Side-chain replacements in a minibinder for a CGGC domain protein

The target is a CGGC domain-containing protein from Syntrophotalea acetylenica.

Target sequence: MSTQAAGKKVGIIICARYRDCGGGKCFRALRERCGGFARYGADEPVEIVGYASCGGCPGGNVEYVPAEFLKNGCNVVHLATGLVVGYPPCPRIRQFKEFIETHHGLPVVVGTHPIPLKYLTSHERLSFWAQSDMRSLAGELLTEARATMEAYD

Starting design, a 92-residue minibinder: GFNLEDIDPDNITEDEFIELMRALEEIKTRVTSPDGPLSPDEYRDFRELMRFAQLYLNRVYDEIDEDLLYDFFKFMEELFEKILEQYRDRSF

Here is the predicted structure of the unmutated complex.
């Protein structure tokens, strides 16, 4: 059953390879309601109730972490933007999404902060990324205004 | 010998990236051997090698040949699959 609560209690999972970016962009993107958080209306309460890494390749924490998020009232998981625009993008992102949705019953959104413009530019010139499932998974992140993406460089 | 402590993560050179890739290839060979799954130390080394490799690529992505990036993405996809095979029975 979908949890259509009045507000969103967000758990964020990042790729451990990109932990040095700090997560500041994810929290700022939520406050600004951009990137993967643009889907939430301005009047909808949204808060981060969990933040964790995948634990390093092959990402075993993804199987475990959502249960802790649920203890904090999590009702949606966001997989961080670095998973679709990394070097390489995470080859397991689809399996992470499917596992969380089916095993933990939590909806999963691909994306947190906007794709930094420099990374969009570099990845879109790569035909193998442009034709891949990764670009498809980036979905709504690709509709972001370029000025907003540049602000996240 | 090759040592990550000798590499400046903000100024990784092309020669150092080549050495990072050689170290990653050694890990790929190791995970396909009959000696069992990666040890905790080997797994930690793998993660640090990956982090340094992607730091280089993040800096030079506009200048690097598309075919080299493709080969790198395919190599890493294969390496992840091999690591998953080692851990499948332990994680699920």

All structures and outcomes here are computed, not measured, with each effect found by comparing modelled interfaces.

The starting design binds mainly through its second and third helices. Helix 2 runs past the target's Gly56, Cys57, Arg17 and Tyr87. Helix 3 lays hydrophobic side chains on the target's Pro58, Pro88, Pro91 and Phe128, while the connecting loop reaches target Lys118 and Ser122. Each variant is built on, and compared with, the running best.

What does N58L do in helix 2?

Prediction: It is computed to be unfavorable. Binder Asn58 rests against target Tyr87, but with leucine no reliable pose emerges, so the new contacts cannot be read. The polar amide may matter here.

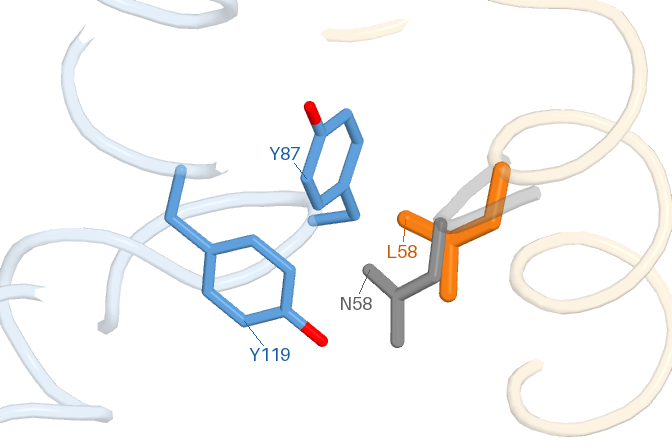
N58L near target Tyr87 and Tyr119, with the old side chain gray, the new one orange and target residues blue. Only one of the repeated predictions is pictured each time, with dashes for its possible hydrogen bonds; the text follows the consensus of the predictions, so the two can differ.

How does Y61H, in the connecting loop, fare?

Prediction: It is predicted to be beneficial and is carried forward. Histidine keeps tyrosine's packing on target Tyr87 and Lys118, but gives up the Ser122 contact and a backbone hydrogen bond to Arg125. Elsewhere, binder Glu48 gains a salt bridge with target Arg19. The smaller ring may let the binder settle better.

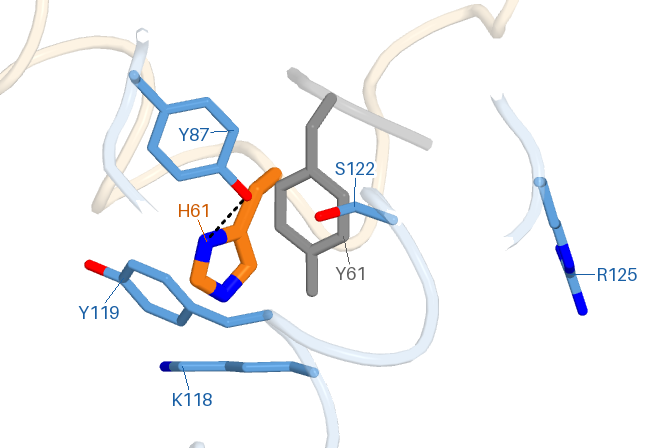
Y61H with target Tyr87, Lys118, Ser122 and Arg125.

What follows from E77T in helix 3?

Prediction: The variant ranks worse. Neither side chain holds a steady target contact, and binder Gln54 stops packing on target Arg17. The local contacts offer no explanation, though threonine's branched side chain generally suits helices less well.

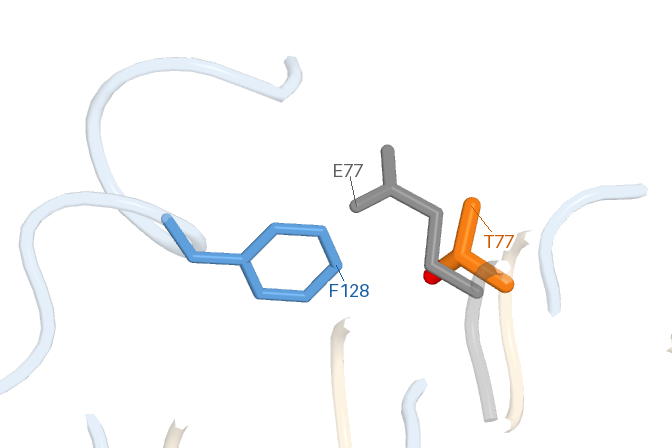
E77T beside target Phe128.

What is the effect of F72E, also in helix 3?

Prediction: It is predicted to be strongly deleterious. Binder Phe72 lies against target Pro88, and with glutamate the complex cannot be placed with confidence. A charge is probably a poor substitute for an aromatic ring on this nonpolar surface.

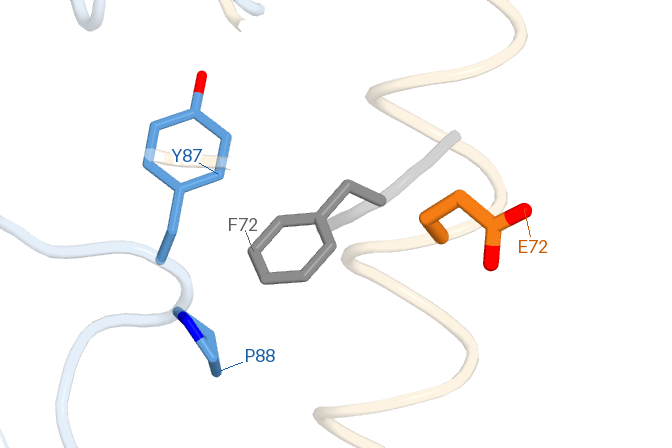
F72E with target Tyr87 and Pro88.

How does N58D compare?

Prediction: This variant is expected to be a weaker binder. In the running best, Asn58 hydrogen-bonds to target Tyr119. Aspartate keeps that bond, packs on the ring and adds a salt bridge with target Lys118. The cost of partly burying a charge may outweigh these gains. Together with leucine, this suggests a preference for a neutral polar group.

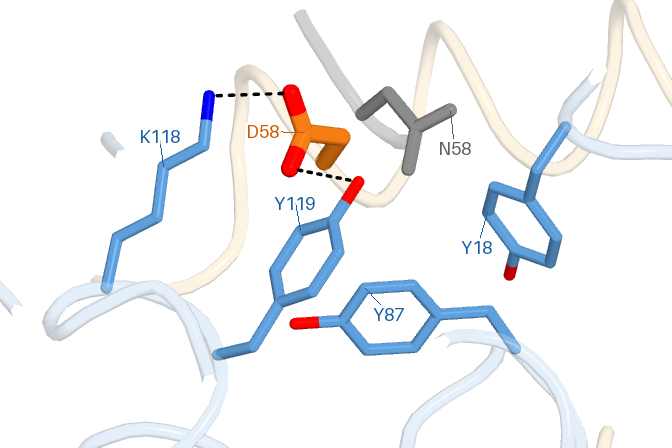
N58D with target Tyr87, Lys118 and Tyr119.

What happens with Q54R+Y87N, in helix 2 and the binder's tail?

Prediction: The pair is computed to be unfavorable. Arg54 forms a salt bridge with target Asp20 but loses glutamine's hydrogen bonds to the Arg17 backbone and Tyr18. Binder Asn87 touches target Pro58, where the tyrosine had no steady contact. The pose shifts, breaking the bridge between binder Glu48 and target Arg19. Neither replacement can be blamed alone.

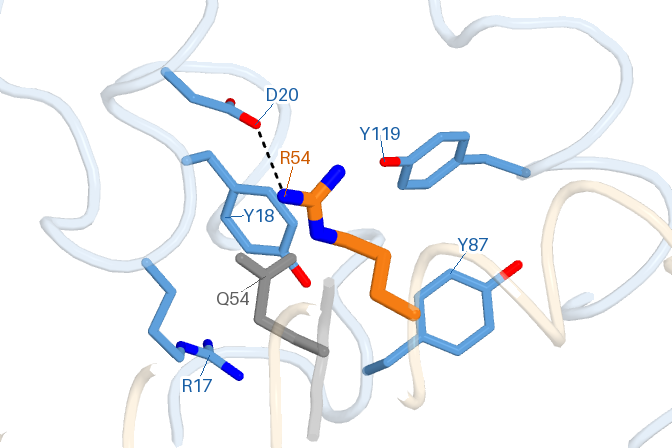
Q54R with target Arg17, Tyr18 and Asp20.

What does F46W do in helix 2?

Prediction: It ranks worse. Both rings pack on target Cys57, so the contacts leave the result unexplained. Tryptophan may add bulk that this spot cannot use.

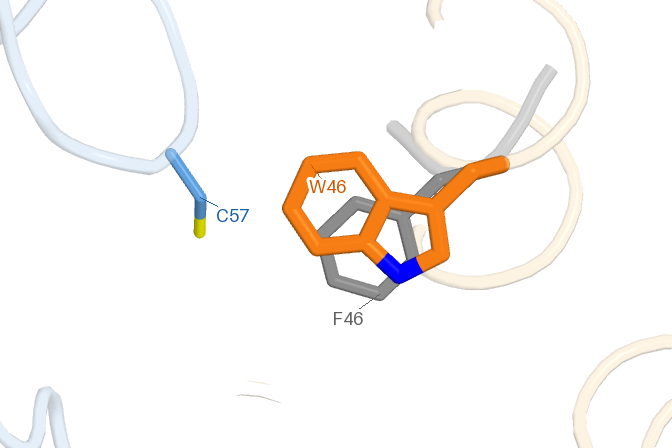
F46W beside target Cys57.

How does E66L, early in helix 3, fare?

Prediction: It is predicted to be deleterious. Binder Glu66 only grazes target Arg125 and Leu126, whereas leucine packs on Arg125. Removing a negative charge near that arginine may cost more than the packing returns.

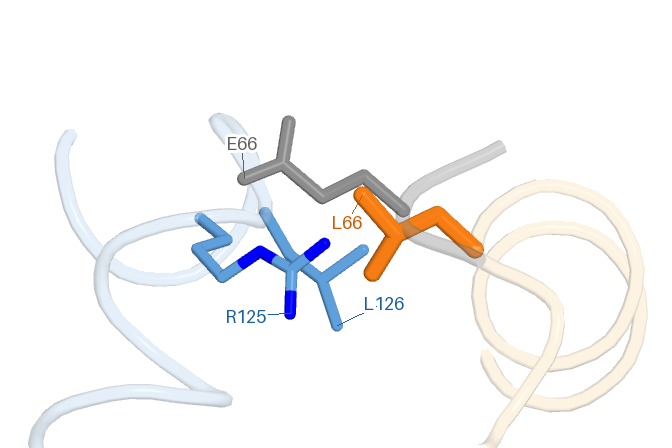
E66L with target Arg125 and Leu126.

What follows from L55R in helix 2?

Prediction: The variant is expected to be a stronger binder and becomes the running best. Leucine hardly reaches target Asp20, while arginine forms a salt bridge with it. A long, positive side chain appears to suit this acidic neighbor. Binder Phe92 also gains contacts with target Glu63 and Arg92.

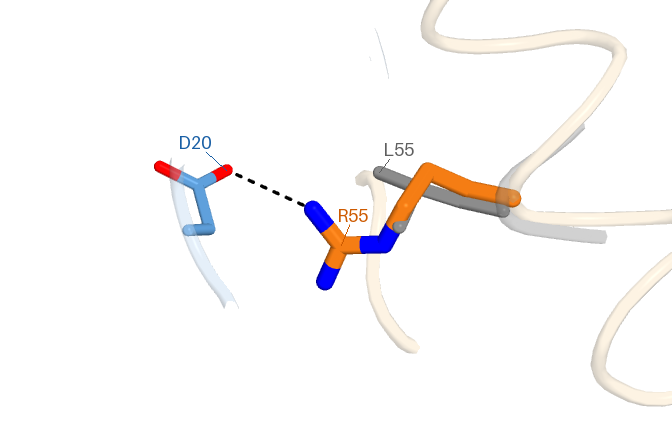
L55R beside target Asp20.

What is the effect of R47G in the same helix?

Prediction: It is computed to be unfavorable. Binder Arg47 packs on target Gly56 and hydrogen-bonds to the Cys57 backbone. Glycine does neither, and its flexibility may also loosen the helix.

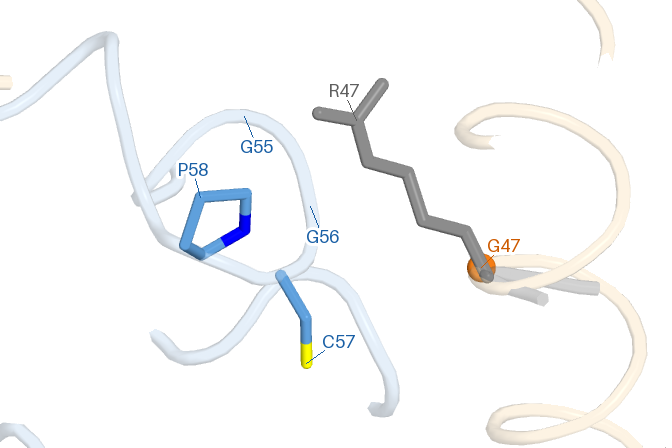
R47G with target Gly56 and Cys57.

How does E66F compare?

Prediction: It ranks worse. Phenylalanine packs on both target Arg125 and Leu126, which glutamate merely brushes. With two hydrophobic replacements adding contact yet losing ground, the likely reading is that this edge prefers a polar or acidic residue.

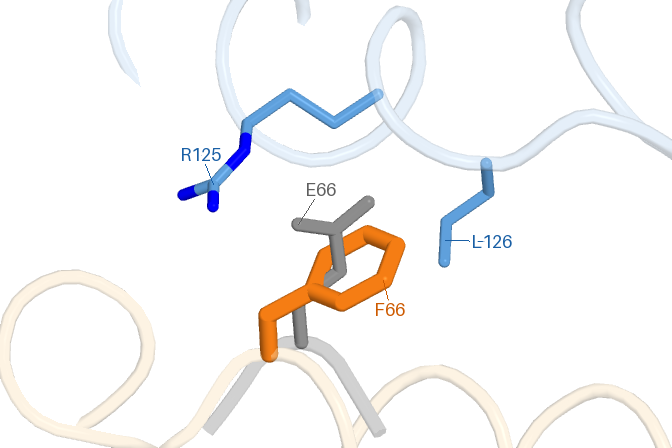
E66F with target Arg125 and Leu126.

What happens with R47A?

Prediction: A weaker binder is expected. Alanine still touches target Gly56 but cannot make arginine's hydrogen bond to the Cys57 backbone. Since alanine suits helices, flexibility alone is unlikely to explain both results at this position. Arginine's reach and polar tip probably count.

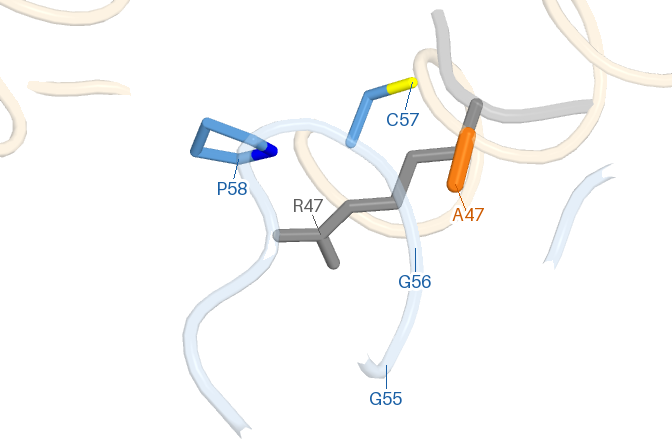
R47A with target Gly56 and Cys57.

What does R51Y do in helix 2?

Prediction: It is predicted to be beneficial and is kept. Binder Arg51 forms a salt bridge with target Asp20 but sits close to the like-charged Arg19. Tyrosine still packs on target Arg17 and Arg19, and hydrogen-bonds to Asp20. It probably helps by removing repulsion while preserving a polar link.

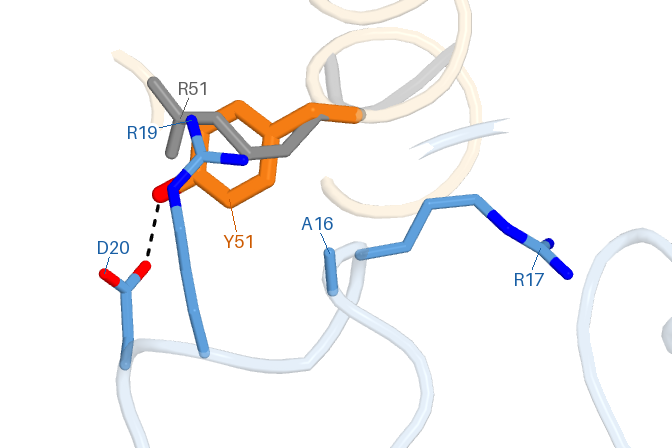
R51Y with target Arg17, Arg19 and Asp20.

How does Q54S+E81Q, spanning helices 2 and 3, fare?

Prediction: The pair is computed to be favorable, and both replacements are carried forward. Gln54 bonds to the target's Arg17 backbone and packs on Arg17, Tyr18 and Tyr87. Serine hydrogen-bonds to Arg17 and to the Tyr87 backbone. Gln81 just grazes target Pro91, where glutamate had no steady contact. Binder His61 also gains a hydrogen bond to target Ser122. The shorter serine may allow a closer fit, but the credit cannot be divided.

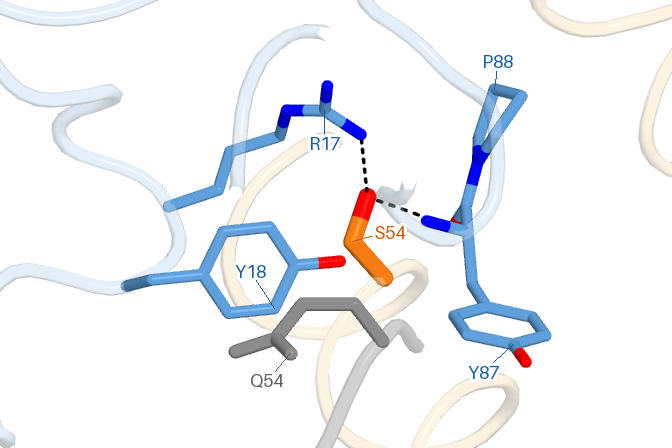
Q54S with target Arg17, Tyr18 and Tyr87.

What follows from S91P in the binder's tail?

Prediction: It is predicted to be neutral, and the running best stays. Serine lightly touches target Glu63, whereas proline packs on Phe99. Binder Phe92 gains contacts with target Val62 and Phe96, but this extra packing brings no clear benefit.

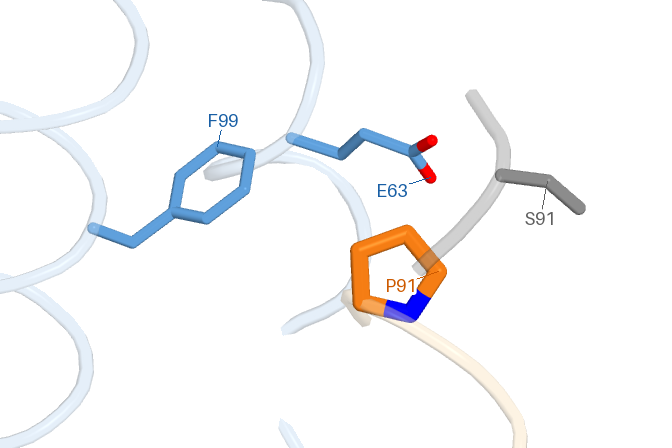
S91P with target Glu63 and Phe99, the old binder laid onto the new pose.

What is the effect of F80S in helix 3?

Prediction: The variant is expected to be a much weaker binder. Binder Phe80 fills the space among target Cys57, Pro58, Pro91 and Arg92. Serine makes only faint contact with Cys57 and Pro91, probably leaving a hydrophobic gap.

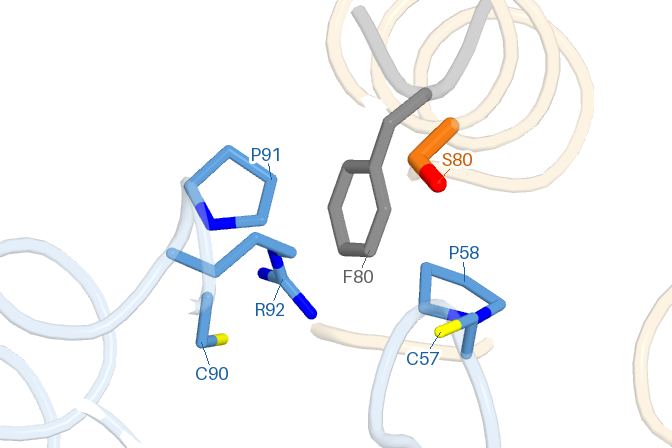
F80S with target Cys57, Pro58, Pro91 and Arg92.

The best design overall carries R51Y+Q54S+L55R+Y61H+E81Q. It ranks far better than the start, and its interface is predicted with confidence.

Final sequence: GFNLEDIDPDNITEDEFIELMRALEEIKTRVTSPDGPLSPDEYRDFRELMYFASRYLNRVHDEIDEDLLYDFFKFMEELFQKILEQYRDRSF

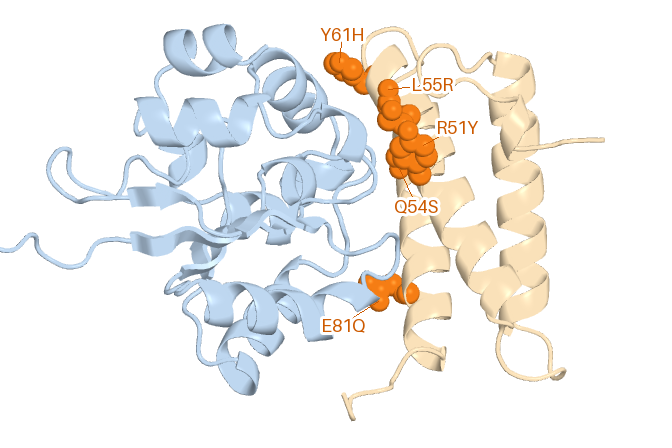
The final complex, with the target pale blue, the binder pale orange and side chains that differ from the start as orange spheres.

The predictions favor a binder that covers the target's proline-rich surface with aromatic rings. Binder Phe80 and Phe72 suffer most when replaced by a small polar and a charged residue, respectively. Phe73, though untested, spans target Tyr87 to Phe128. At binder position 46, phenylalanine is preferred to tryptophan.

Around target Arg17, Arg19 and Asp20, the predictions favor matched polar chemistry: binder Glu48 facing Arg19, Arg55 facing Asp20, and an uncharged Tyr51 between them. They also favor Arg47 by the target's Gly56 and Cys57, Asn58 by Tyr119, His61 by Ser122, and Ser54 when accompanied by Gln81. They argue against shortening Arg47, putting leucine or aspartate at 58, making 66 hydrophobic or placing threonine at 77. An added contact or salt bridge does not by itself ensure stronger predicted binding.